# A nanobody against a bacterial DUF222 protein, swap by swap

We start with a nanobody that sits across helices and loops of its target, a bacterial DUF222 domain-containing protein, using all three CDR loops and some framework.

Here is the target, possibly one domain of the full protein: MVEYLIDRRGGFTGLPASGTCTDQSLDPEARRALDGLLDSPGSLPDDPGADRFTYTVTRVSGSARTTRAIPESLLPDAVRQVVKEQI

And here is the starting binder: DVQLVESGGGLVQAGGSLGLSCAASGTISSINYMGWYRQAPGKQREMVATSSSGGSTYYADSAKGRFTISRDNAKNTVYLQMNSLKPEDTAVYYCNYFGLSSGAPNKNYWGQGTQVTVSS

In silico complex, binder last:
Amino acid sequence: MVEYLIDRRGGFTGLPASGTCTDQSLDPEARRALDGLLDSPGSLPDDPGADRFTYTVTRVSGSARTTRAIPESLLPDAVRQVVKEQI
Amino acid sequence: DVQLVESGGGLVQAGGSLGLSCAASGTISSINYMGWYRQAPGKQREMVATSSSGGSTYYADSAKGRFTISRDNAKNTVYLQMNSLKPEDTAVYYCNYFGLSSGAPNKNYWGQGTQVTVSS
């Protein structure tokens, strides 16, 4: 099983938020997009502007971990929807 | 190896509507993002809206509630419906294509831009 740990920072309030999803909870197209973003050999386009959310995604597969900052505009909707604010 | 053909744009009075379209052709990545950016004179280019090949959409705050992005995957074409236009929406609007490639650099292409002018 592959797990994805999603960490969100920034925005207007600055409140931290996090969530998790797995290769079994994501539809195949969302998983392929997320894995493609994590494994991309080049830099990703940035979201321009102030007060943007910053997402950090960590993929955990056995002992392997891959962490990458991914712009909000490139995240699949299903991944963004798992994120909940921490109180 | 991706070509973008933009259409739409023009002059409209405040409160009016305009539609933009952008068709991509060539070697289209299975995972790609198409959308619209804009640049007003003296300002930085800003994202307006994007649509992924998987059906996800993303809107800048300035576009939410007024603009709608939609996509026809069979035609590799993205559409931007702009309603309730304001003078501050005046800008050159650029189509963007960003494709993920397995084992190769990502592809990033821009259209030539189309002028949208909203008169008060």

Numbering runs sequentially along each chain, with no antibody scheme. Every structure and binding effect here, however believable, is computed and has not been measured.

In the binder's CDR1, Ile31 rests against target Arg32 and Ala33, while Tyr33 meets target Leu74. Ser56, Thr57 and Tyr58 of CDR2 lie along the target stretch from Glu72 to Arg80. CDR3 puts Phe98 and Leu100 on nonpolar surface and Asn106 beside target Ser40. We compare each mutant with the best design so far, the incumbent.

## CDR1 and the target's Leu74

We begin with Tyr33Val, which is expected to hurt binding badly. The binder's tyrosine lies against target Leu74 and hydrogen-bonds to its backbone. With valine, the nanobody cannot be placed reliably, so we can only infer the cause: valine has neither the reach nor the hydroxyl.

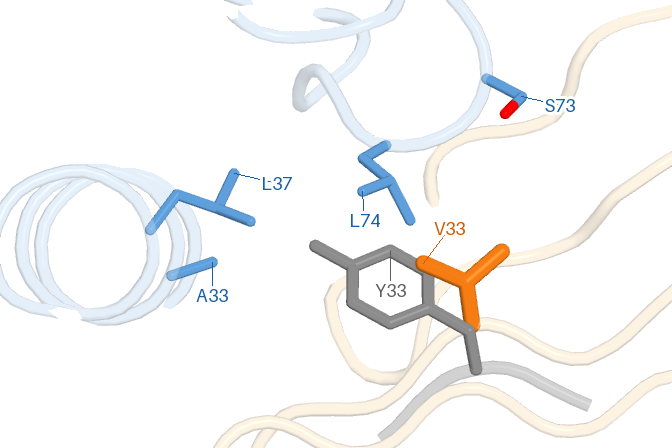
Tyr33Val near target Leu37 and Leu74, with the old side chain in gray, the new one in orange and target residues in blue. Throughout, dashed lines are the polar contacts of just the one model drawn; the text goes by what most predictions agree on, which may be fewer bonds.

What about Tyr33His? This too is expected to hurt severely, and the binding position is again uncertain. Histidine is aromatic and can form hydrogen bonds, but it is shorter, which suggests that reaching the target's Leu74 backbone takes tyrosine's length. We keep Tyr33.

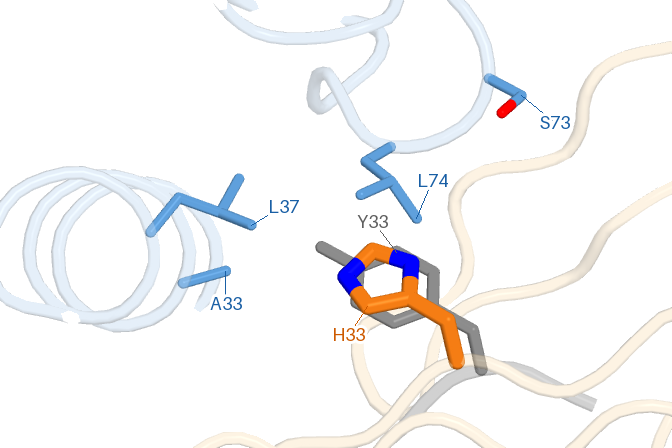
Tyr33His beside target Ala33, Leu37, Ser73 and Leu74.

## CDR2 between the target's Glu29 and Pro76

The swap Ser56Glu is expected to hurt. The binder's serine touches target Pro76 and Asp77, hydrogen-bonding to the latter's backbone. We get no dependable picture of the mutant, though a negative charge next to that aspartate would plausibly be repelled.

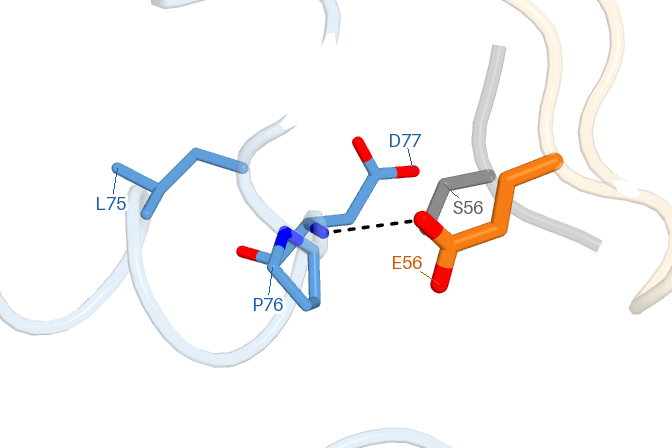
Ser56Glu with target Leu75, Pro76 and Asp77.

Nearby, Gly54Arg is also expected to hurt. The glycine only grazes target Glu29, and although arginine could in principle pair with that acid, no convincing complex emerges. The loop may need glycine's small size or flexibility. The starting design remains the incumbent.

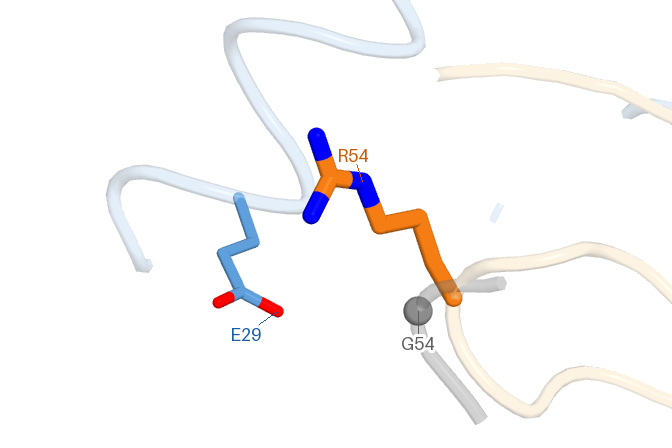
Gly54Arg and the target's Glu29.

Now take Ser56Phe, which is expected to help. The ring keeps serine's contact with target Pro76 and reaches across to Glu29 and Ala30, while binder Asn106 picks up target Gly42. Hydrogen bonds to target Asp77 and Arg80 are lost, so covering more surface seems to outweigh them. This mutant becomes the incumbent.

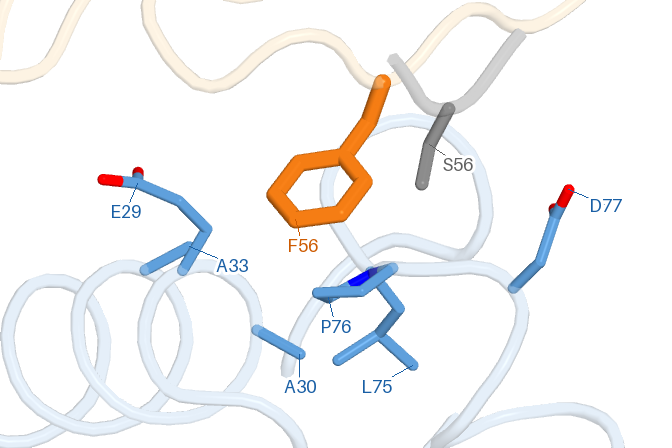
Ser56Phe among target Glu29, Ala30, Pro76 and Asp77.

From there, Phe56Pro is expected to hurt a great deal. Where phenylalanine spans target Glu29, Ala30 and Pro76, proline leaves us without a trustworthy arrangement. It probably cannot fill that space, and its constrained backbone may distort CDR2.

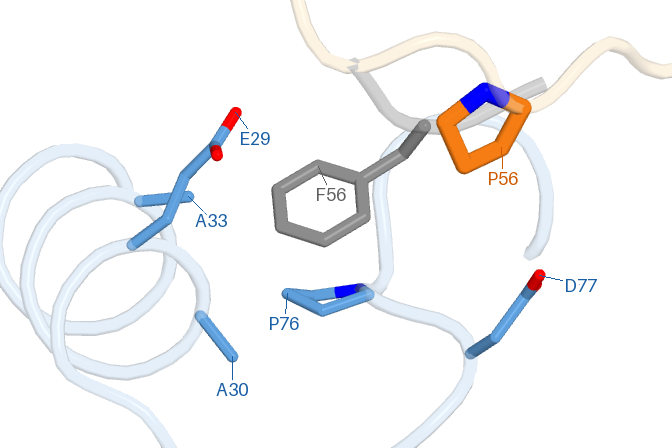
Phe56Pro facing target Glu29, Ala30 and Pro76.

Together, Phe56Thr and Lys107Ser are expected to hurt. Threonine gives up the ring's packing and merely brushes the target around Pro76. Binder position 107 has no lasting contact before or after, which points toward the missing ring, although this pair alone cannot establish that. Phe56 stays.

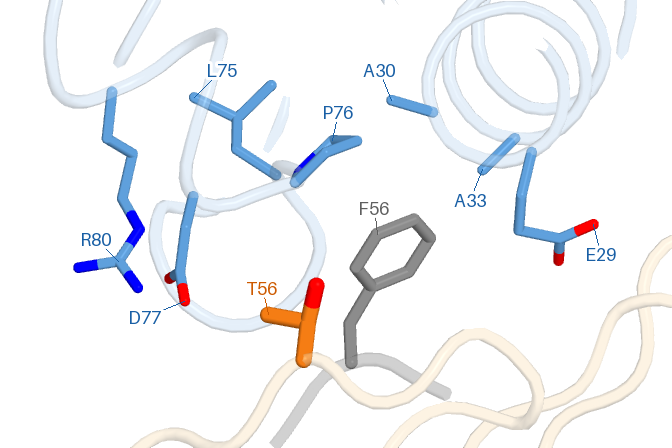
Phe56Thr with target Glu29, Ala30, Pro76 and Arg80.

## CDR2 along the target's Ser73, and CDR3

We next combine Tyr58Phe with Phe98Leu, a pairing that is expected to help. Without its hydroxyl, binder residue 58 loses hydrogen bonds to target Arg52 and Glu72 but still lies against Glu72, Ser73 and Arg80. The new leucine covers target Leu44 and Pro45, as phenylalanine did.

The nanobody also shifts. Its framework residues Tyr37 and Met47 leave target Pro48 for Pro45 and Asp47, respectively, and its Thr50 gains a hydrogen bond to the target's Ser73 backbone. The benefit may come from this reseating, but we cannot credit either swap alone. Both go into the incumbent.

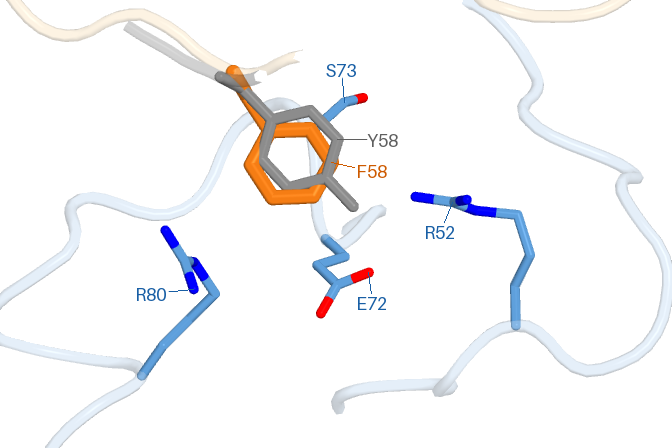
Tyr58Phe beside target Arg52, Glu72, Ser73 and Arg80.

A mutant carrying Thr50Gly and Pro105Val is expected to hurt binding sharply, and it has no reliable placement. Glycine cannot make threonine's side-chain bond to target Ser73. The binder's proline hardly meets target Pro41, yet may hold CDR3 in shape. Either loss could matter, and we keep neither swap.

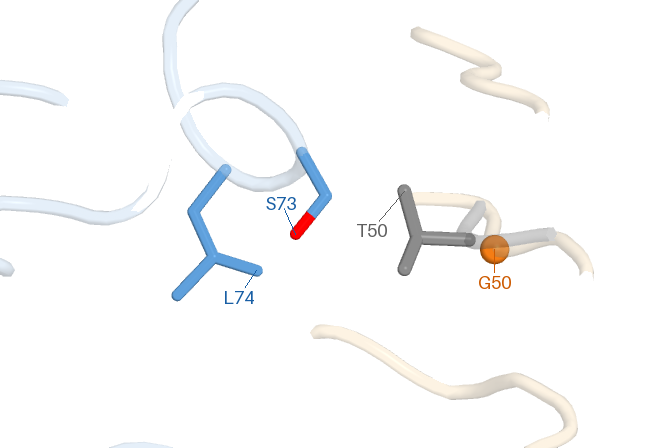
Thr50Gly near target Ser73 and Leu74, with the mutant overlaid on the earlier design's pose.

On its own, Lys107Ser is expected to make little difference. Neither side chain holds on to the target, and binder Asn106 loses a hydrogen bond to the target's Ser40 backbone at no evident cost. That supports our suspicion of Phe56Thr in the earlier pair, though the background has since changed. The incumbent stands.

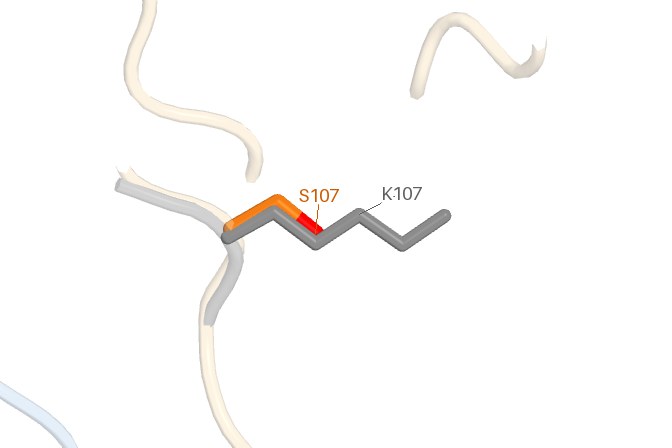
Lys107Ser, with no target residue near enough to draw.

With Phe56Trp and Phe58Lys, binding is expected to stay about level. Binder Phe56 by now lies along target Leu74 to Asp77, whereas tryptophan extends to Glu29, Ala30 and Ala33. Lysine trades the other ring's packing for backbone hydrogen bonds and a salt bridge to target Asp77, but sits near the target's positive Arg80. The nanobody shifts, and its Tyr33 loses the bond to target Leu74. Gains and losses appear to cancel, so both phenylalanines remain.

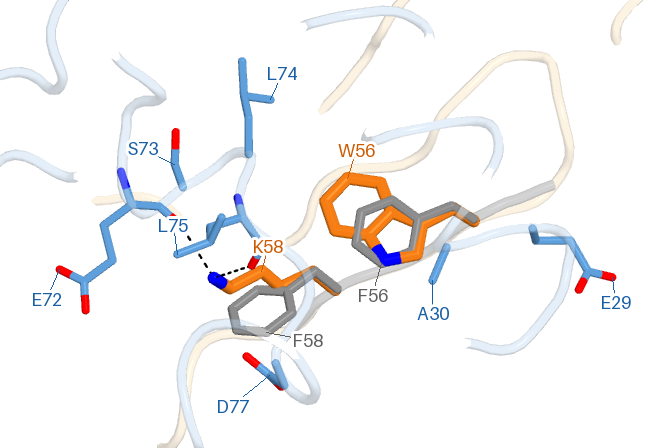
Phe56Trp and Phe58Lys near target Glu29, Glu72 and Asp77, with the old binder overlaid on the new pose.

At the same positions, Phe56Ser with Phe58Leu is expected to hurt greatly. Serine abandons the ring's packing and just skims target Asp77, while leucine keeps target Glu72 and Ser73 but no longer covers Arg80. Shrinking both side chains presumably leaves too little surface buried, and we discard the pair.

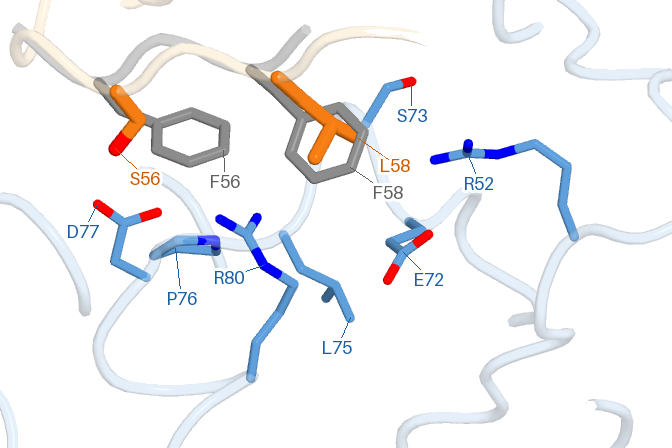
Phe58Leu and Phe56Ser along target Glu72, Ser73, Asp77 and Arg80.

## The target's Ala33 helix and Ser40 loop

Consider Ser52Tyr, a swap that is expected to help. The serine has no stable contact, but tyrosine lies against target Glu29 and Ala33, hydrogen-bonding to the glutamate and to the alanine's backbone. Binder Phe56 now touches that alanine too. The longer side chain apparently turns an idle position into a grip on the helix, and it joins the incumbent.

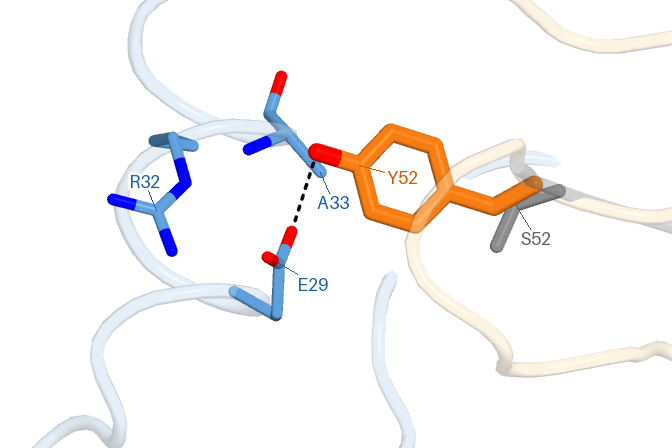
Ser52Tyr with target Glu29, Arg32 and Ala33.

Pairing Phe56Met with Asn106Tyr is expected to hurt heavily. In the incumbent, the ring covers target Ala33, Leu75 and Pro76, and the asparagine is hydrogen-bonded into the target loop from Ser40 to Ser43. The mutant cannot be positioned with confidence. Tyrosine may crowd that loop, and flexible methionine may replace the ring poorly, but we cannot separate the two.

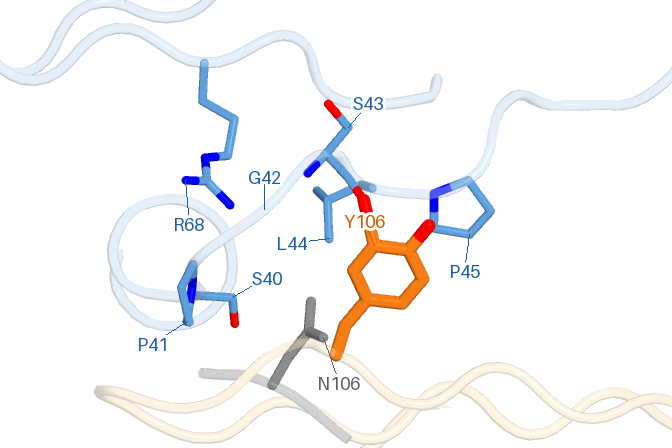
Asn106Tyr beside the target loop from Ser40 to Pro45.

Tyr52His and Phe56Ser together are expected to hurt by a wide margin. Histidine still touches target Ala33 but loses tyrosine's hydrogen bonds and its contact with target Glu29. Serine finds no steady partner. CDR2 probably loses much of its hold, so the incumbent is unchanged.

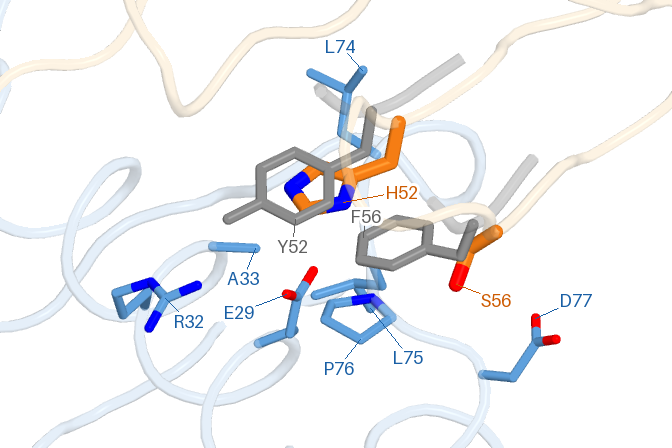
Tyr52His and Phe56Ser with target Glu29, Ala33, Leu75 and Pro76.

And Asn106Asp? It is expected to hurt badly. The asparagine's hydrogen-bond network gives way to a simple contact with target Ser40, and binder Leu100, Ser101 and Gly103 lose contacts with target Ser40 or Asp39. Aspartate has nearly the same shape, but its side chain is charged and cannot donate hydrogen bonds. The amide therefore seems to anchor this part of CDR3, and we retain it.

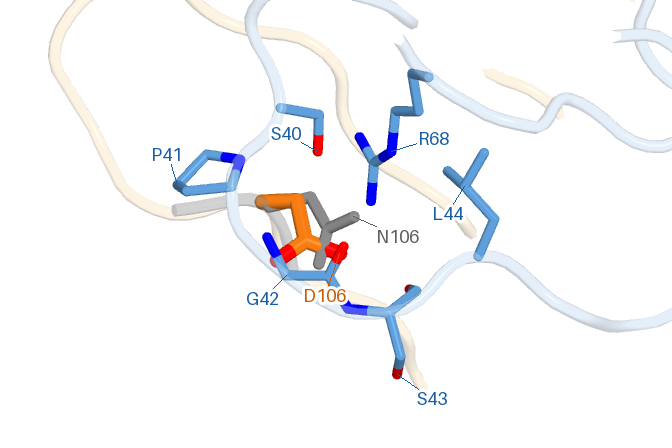
Asn106Asp facing target Ser40, Pro41, Gly42 and Ser43.

## The whole interface

The best design overall carries Ser52Tyr, Ser56Phe, Tyr58Phe and Phe98Leu. It is predicted to bind far better than the start, with a confidently modelled interface.

Here is its sequence: DVQLVESGGGLVQAGGSLGLSCAASGTISSINYMGWYRQAPGKQREMVATSYSGGFTFYADSAKGRFTISRDNAKNTVYLQMNSLKPEDTAVYYCNYLGLSSGAPNKNYWGQGTQVTVSS

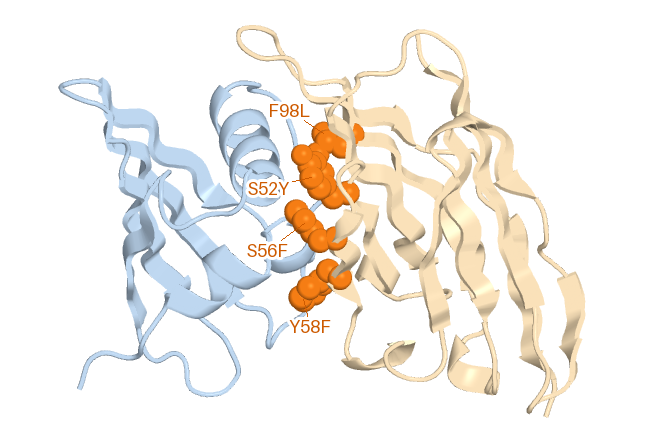
The final complex, with the target in pale blue, the binder in pale orange and side chains that differ from the start as orange spheres.

So what does this target want? The predictions favor an aromatic CDR2 on the binder: Tyr52 bonding to the target helix at Glu29 and Ala33, Phe56 spanning that helix and target Pro76, and Phe58 against target Glu72, Ser73 and Arg80. In CDR3 they favor nonpolar Leu98 over target Leu44 and Pro45, though it and Phe58 are supported only as a pair.

They also favor keeping binder side chains that hydrogen-bond to the target's backbone: the long Tyr33 at target Leu74, the neutral amide of Asn106 in the target's Ser40 loop and, less certainly, Thr50 at target Ser73. They argue against shorter residues at binder position 33, arginine at 54, small or acidic residues or proline at 56, and aspartate at 106. For predicted binding, aim for rings that reach across the target's surface while preserving those backbone hydrogen bonds.